The starting design was a 63-residue minibinder that laid two helices against a helical face of its target, the nucleoside deoxyribosyltransferase of Manhattanvirus drmanhattan. All structures and effects on binding described here were predicted by computer, not measured.

Target sequence: MRLYLAGPMRGYPRWNFDAFERGASALRSAGFEVASPAETDLANGFDPDAPAELFTREHLISALLRDAELVLHSDGVALMEGWRDSKGAMAERALGRAVGIPVRPVSHWLNDGPTPQEGTNE

Starting binder sequence: QKVSLEEVEEVFDMIIIAADALDPDEEDAEGGPDYSDEEKAELRKELPKAIIKLKKLIKKYNQ

Folding the sequences together gives this model.
Amino acid sequence: MRLYLAGPMRGYPRWNFDAFERGASALRSAGFEVASPAETDLANGFDPDAPAELFTREHLISALLRDAELVLHSDGVALMEGWRDSKGAMAERALGRAVGIPVRPVSHWLNDGPTPQEGTNE
Amino acid sequence: QKVSLEEVEEVFDMIIIAADALDPDEEDAEGGPDYSDEEKAELRKELPKAIIKLKKLIKKYNQ
Repeated sequence: MRLYLAGPMRGYPRWNFDAFERGASALRSAGFEVASPAETDLANGFDPDAPAELFTREHLISALLRDAELVLHSDGVALMEGWRDSKGAMAERALGRAVGIPVRPVSHWLNDGPTPQEGTNE
Repeated sequence: QKVSLEEVEEVFDMIIIAADALDPDEEDAEGGPDYSDEEKAELRKELPKAIIKLKKLIKKYNQ
């Protein structure tokens, strides 16, 4: 089961990459495959330690469209803390809901795991 | 092949508005405006168009 990891990047120290790494690691340890925009940005040569003023409008267009494509190829969306403060994360959540894939907080995915829970034992 | 930021943002704005109006979760319901049945019907027509436009922008950008 492949999850897109959605969360705020702009305006955070190091584009929030540490939080994305922790979120991706936790979900992978629970048995999910993870599409992370932070990892995709790194693979395309993005440097989260570079001065933020080097980030251009063209970089933003590229990131928005690439990340939207990742959502469209995912089985669900995992929402990080602070997603409501990010228009990109709100858009990715809305896109996931619009195409009918589950959109839940990271903590929800970690509690349930990639396989639906069989009958509950309380 | 150029895609403008304004085109991308307009498509996302429509998707956000429509998704929140048509399928609110508990948090959205507390913070979102009430839409009439007529407004929701219009948004149901516009949402698929916005998704198609988003897919076209992605394809155009990747060419």

On the binder's first helix, L5 and V8 met the target's R57, L60, I61, L64 and L65, while F12, I15, I16 and A19 covered its A68, M90, A91, A94 and L95. On the second, L47, I51, L54, K55, I58 and Y61 ran from the target's A98 and V99 past L72 and A68 to L65 and I61. Salt bridges edged this largely hydrophobic surface: the binder's E6 paired with target R57, and its D20, D23, D25, E27 and D28 with the target arginines R84, R93 and R97.

The first variant combined S4F, D13N and D25T and was a far poorer predicted binder. F4 reached the target's L65, but T25 gave up the salt bridge to target R93, and contacts shifted along the first helix. Either disturbance could have contributed.

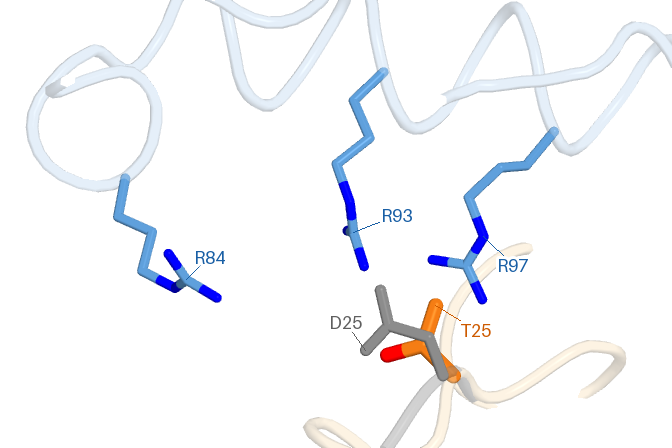
D25T near target R84, R93 and R97, with the old side chain gray, the new one orange and target residues blue. In every panel, a dashed line is a polar contact in that particular model; the description keeps to bonds found in a majority of the models.

Swapping in F12Q and D13N was predicted to improve binding, and this became the best design so far. Q12 kept the target's A91 but let go of its A68, N13 had no lasting contact, and the binder's V3 settled against target L65. A slimmer residue at position 12 may have helped the helix seat, though the swaps were not separated.

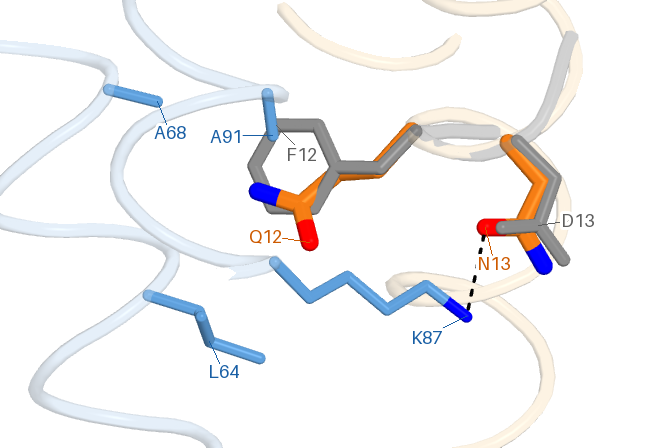
F12Q and D13N with target L64, A68, K87 and A91.

I16V with Y61F left predicted binding essentially unchanged, and neither was kept. The shorter V16 lost the target's M90, while F61 covered its I61, S62 and L65 as tyrosine had. Both the M90 contact and the tyrosine hydroxyl therefore seemed dispensable.

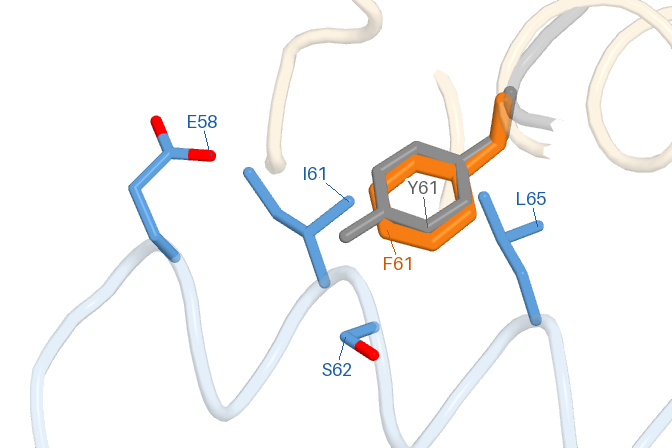
Y61F with target E58, I61, S62 and L65.

A variant carrying L5F, E6S and L54G severely underperformed in silico and could not be placed reliably on the target. Serine removed the charge that had paired with target R57, and glycine, which tends to weaken helices, removed the side chain lying on target A68 and L95. Both losses were plausible causes, as was the added bulk of F5.

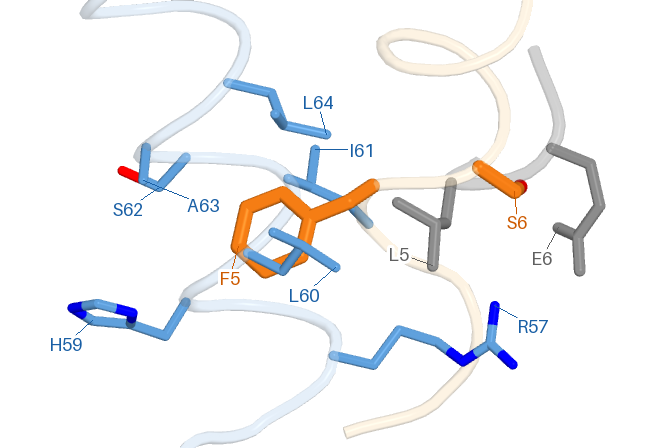
L5F and E6S, laid onto the earlier design's pose, near target R57, L60, I61 and L64.

Together, V8F, Q12I and I58V were predicted to destabilize the complex greatly. The binder's position became uncertain, leaving only the old contacts as clues. F8 may have crowded the target's L64 and L65, while V58 offered less surface to its L65, A68 and E69.

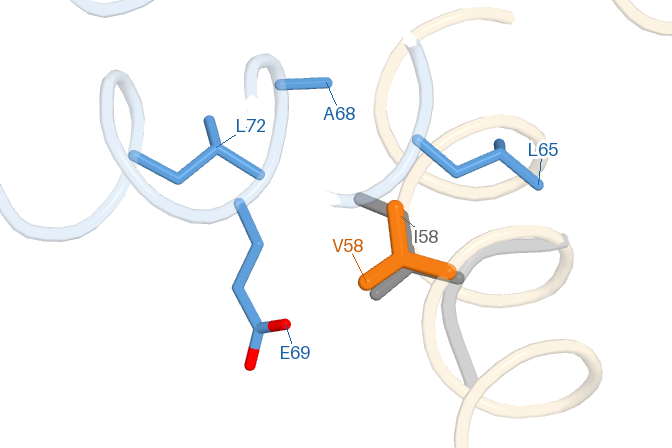
I58V with target L65, A68, E69 and L72.

The swaps V3E, V8K and D28Y were predicted to diminish binding sharply, again with no dependable binding geometry. D28 no longer had a steady partner in the best design so far, but both valines touched the target's L65. Putting charges against that hydrophobic patch was probably costly, since charged groups resist giving up their water.

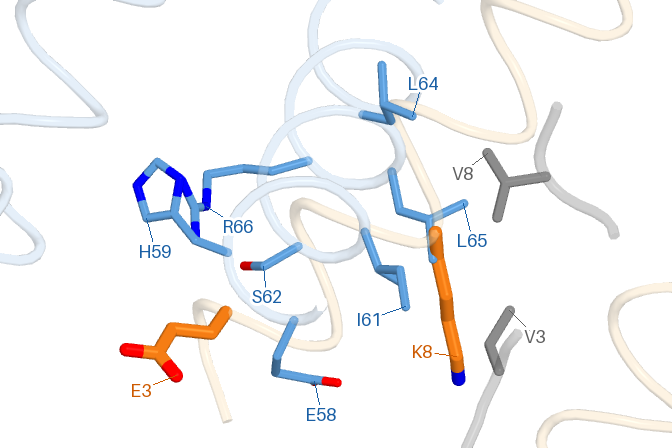
V8K and V3E, laid onto the earlier design's pose, near target I61, L64 and L65.

A19K plus L54Y made a poorer predicted binder. K19 traded the target's A94 for its R97 and A98, and Y54 added target L65 to the leucine's contacts. Touching more did not help, perhaps because the lysine lay near a like charge or the ring fitted awkwardly.

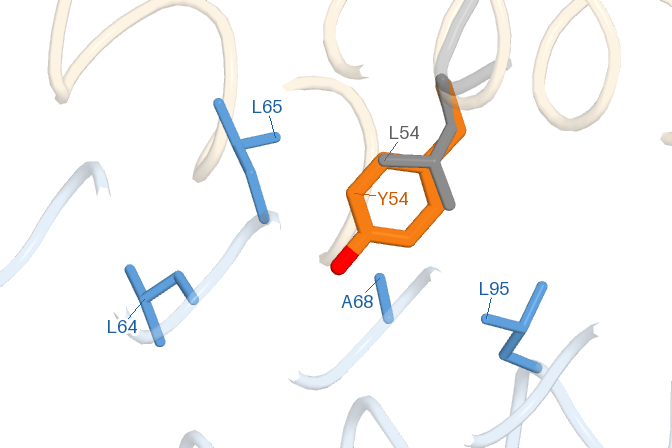
L54Y with target L64, L65, A68 and L95.

Pairing E26L with L54K was predicted to impair binding severely. L26 only grazed the target's R93, and K54 kept its A68 but lost L95. The binder's V3 also left target L65, and its D20 lost a salt bridge, by then with target R97. A charge in the hydrophobic center was the likelier cause.

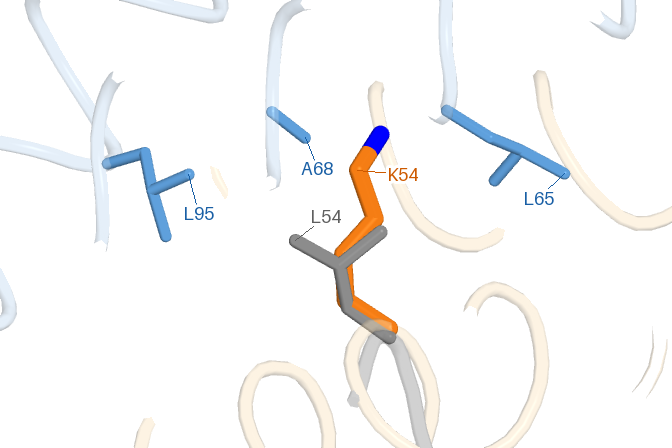
L54K with target L65, A68 and L95.

The variant with L5V, E26I and I58V was a much poorer predicted binder, with no trustworthy placement. E26 had lacked a steady partner, whereas L5 had rested on the target's R57, L60 and I61, and I58 on its L65, A68 and E69. Shortening both may have loosened the two helices at once.

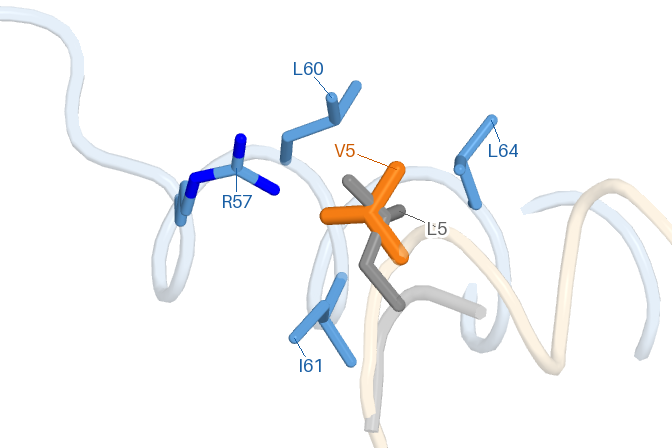
L5V with target R57, L60, I61 and L64.

V8M and E26A together underperformed in silico. Position 26 stayed free, and the longer M8 reached the target's I61. Meanwhile the binder's Y61 lost that same residue and its I58 lost target L65, suggesting that methionine nudged the second helix aside.

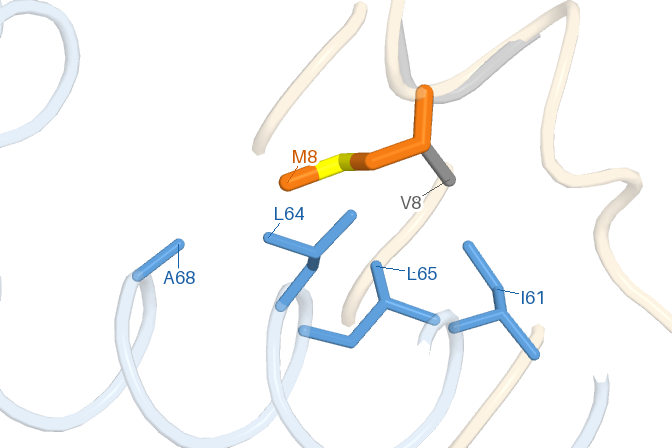
V8M with target I61, L64, L65 and A68.

Combining L5E with the reversion Q12F was predicted to diminish binding. E5 formed a salt bridge with the target's R57 but left its L60, and the binder's E9 replaced E6 as another partner of that arginine. F12 touched target A91, as glutamine had, while V8 and I16 lost target L64 and M90. The new charge pairs apparently did not repay the lost packing.

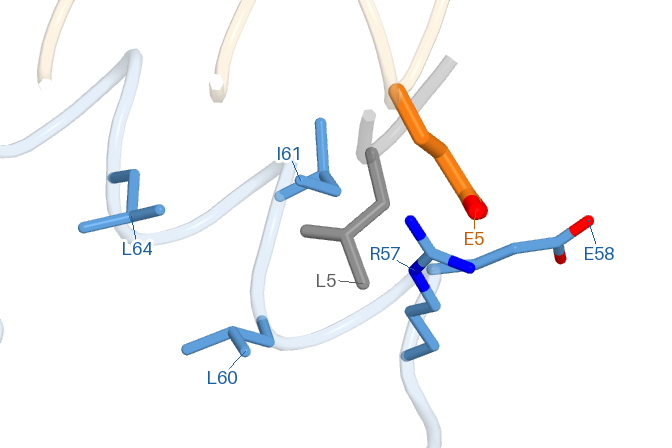
L5E with target R57, E58, L60, I61 and L64.

With I15Y and I51Y, the design underperformed badly in silico. Y15 still met the target's A94 and L95, while Y51 exchanged its A98 for L72. The binder's I16 and K55 lost target A94 and L72, and D20 lost its salt bridge, as though the rings had displaced their neighbors.

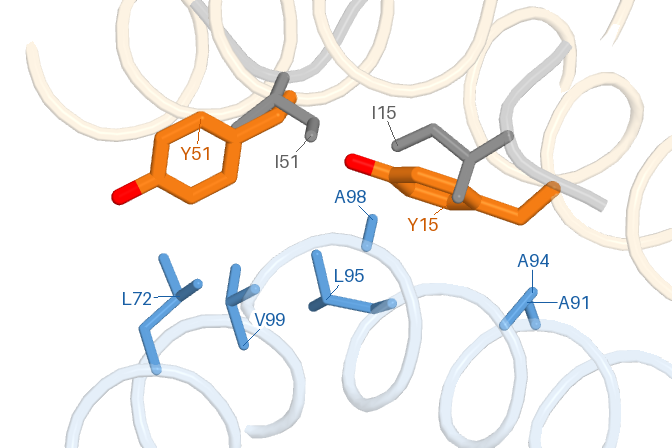
I15Y and I51Y with target L72, A94, L95, A98 and V99.

Q12L, N13D and Y61H gave a comparable predicted binder, which was not carried forward. L12 added the target's L64, D13 brushed its K87, and H61 hydrogen-bonded to its S62. These gains may have been offset as the binder's V3 and I51 lost target L65 and V99.

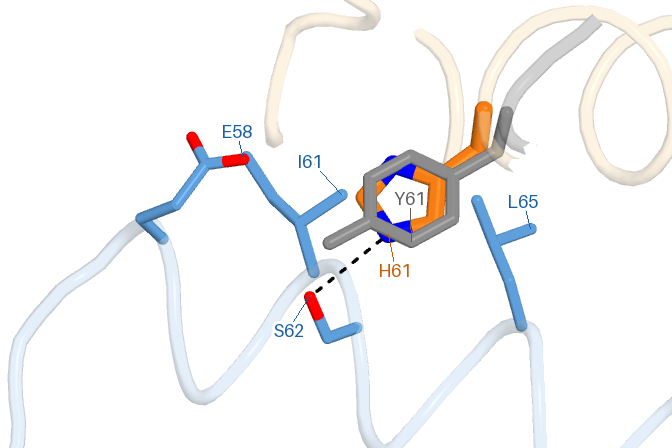
Y61H with target E58, I61, S62 and L65.

E26Q alongside L47S was predicted to destabilize the complex strongly, and no reliable arrangement emerged. Of the two original residues, only L47 had steadily touched the target, at A98. A small polar serine may have weakened that contact or the binder's own fold.

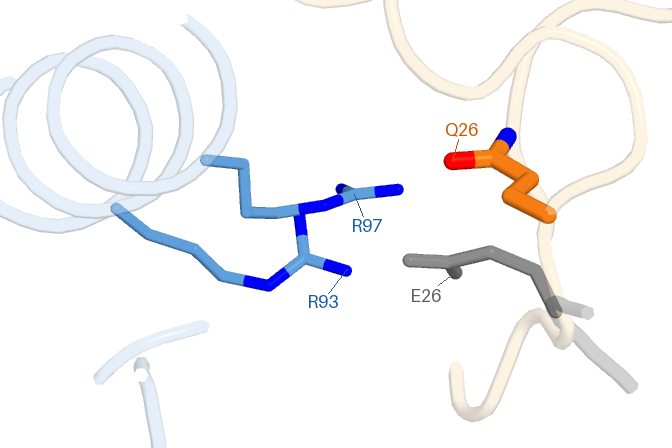
E26Q, laid onto the earlier design's pose, near target R93 and R97.

D23M alongside Y61H was predicted to boost binding, making this the best design so far. M23 lay against the target's R97 and A98, with a backbone hydrogen bond to R97, and H61 again bonded to target S62. The salt bridges from the binder's D20 and D23 to that arginine both disappeared, so packing along it may have been worth more. Neither swap was tested alone.

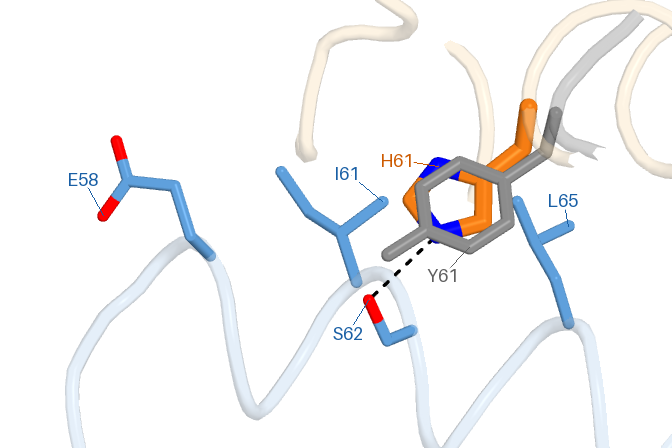
Y61H beside target E58, I61, S62 and L65.

Adding K55Y and I58R was predicted to impair binding. Y55 lost the target's L72, while R58 gained a salt bridge to its E69 but left A68 and lay beside the positive R66. The binder's V3 and I51 also lost contacts, and the lost packing may again have outweighed a new charge pair.

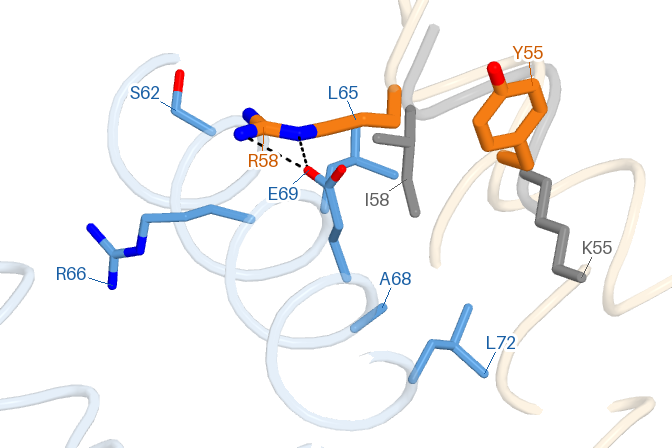
I58R and K55Y with target L65, R66, A68, E69 and L72.

A variant with Q12L and A19I performed about equally in silico and was set aside. L12 gained the target's L64, and I19 its R97 and A98. However, the binder's M23 and I51 both lost A98, and its V3 lost target L65, so packing seemed merely redistributed.

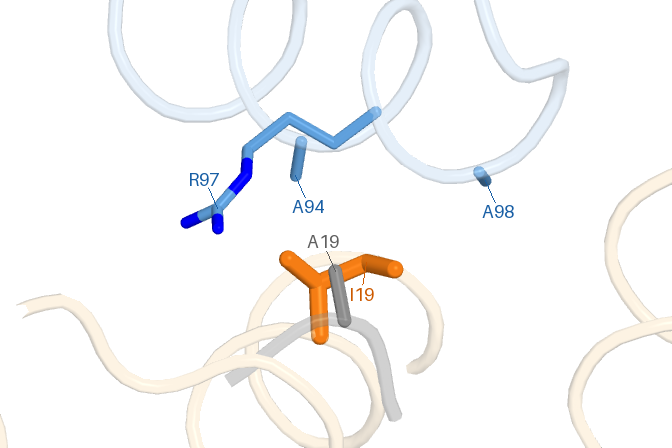
A19I with target A94, R97 and A98.

V3P, S4T and E27K made little difference to predicted binding, and the best design so far stood. P3 kept the target's L65 but lost its I61, which T4 only skimmed. K27 gave up the salt bridge to target R84, suggesting that this loop contact mattered little.

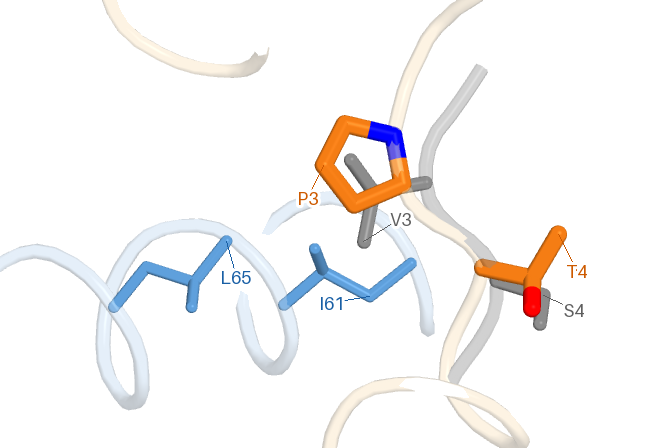
V3P and S4T with target I61 and L65.

With S4T, A19T and E27K, the variant outperformed the best design so far in silico and replaced it. Position 19 moved from the target's A94 to its A98, which M23 released, and the binder's D20 regained its salt bridge with target R97. Since S4T and E27K had also appeared in the preceding neutral variant, A19T was the likeliest contributor, although V3P clouded that comparison.

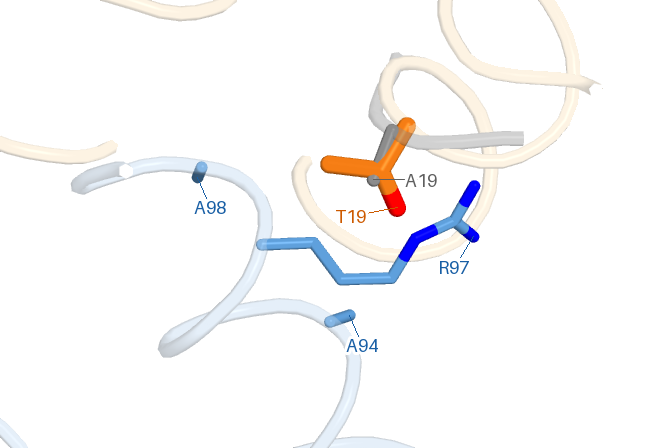
A19T with target A94, R97 and A98.

That design was the best overall, carrying S4T, F12Q, D13N, A19T, D23M, E27K and Y61H. It was a far better predicted binder than the start, with a confidently modelled interface that also included a hydrogen bond from its N62 to the target's E69.

Final binder sequence: QKVTLEEVEEVQNMIIIATDALMPDEKDAEGGPDYSDEEKAELRKELPKAIIKLKKLIKKHNQ

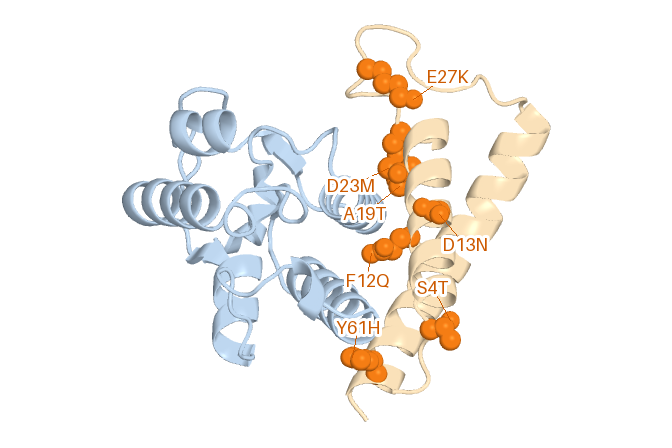
The whole final complex, with the target pale blue, the binder pale orange and side chains that differ from the start as orange spheres.

Against this target, the predictions favored a closely fitted aliphatic core: the binder's L5, V8, I15, L47, I51, L54 and I58 over the target's L60, I61, L64, L65, A68, A94, L95, A98 and V99. Around it, they favored glutamine or leucine at binder position 12, isoleucine or valine at 16, and threonine at 19. At the edges, they favored D20 and M23 against target R97, and H61 bonded to target S62. Because swaps always came in groups, these preferences remained inferences. The recurring pattern was to avoid charges, aromatic rings and shortened side chains in the core, and not to trade its packing for a salt bridge.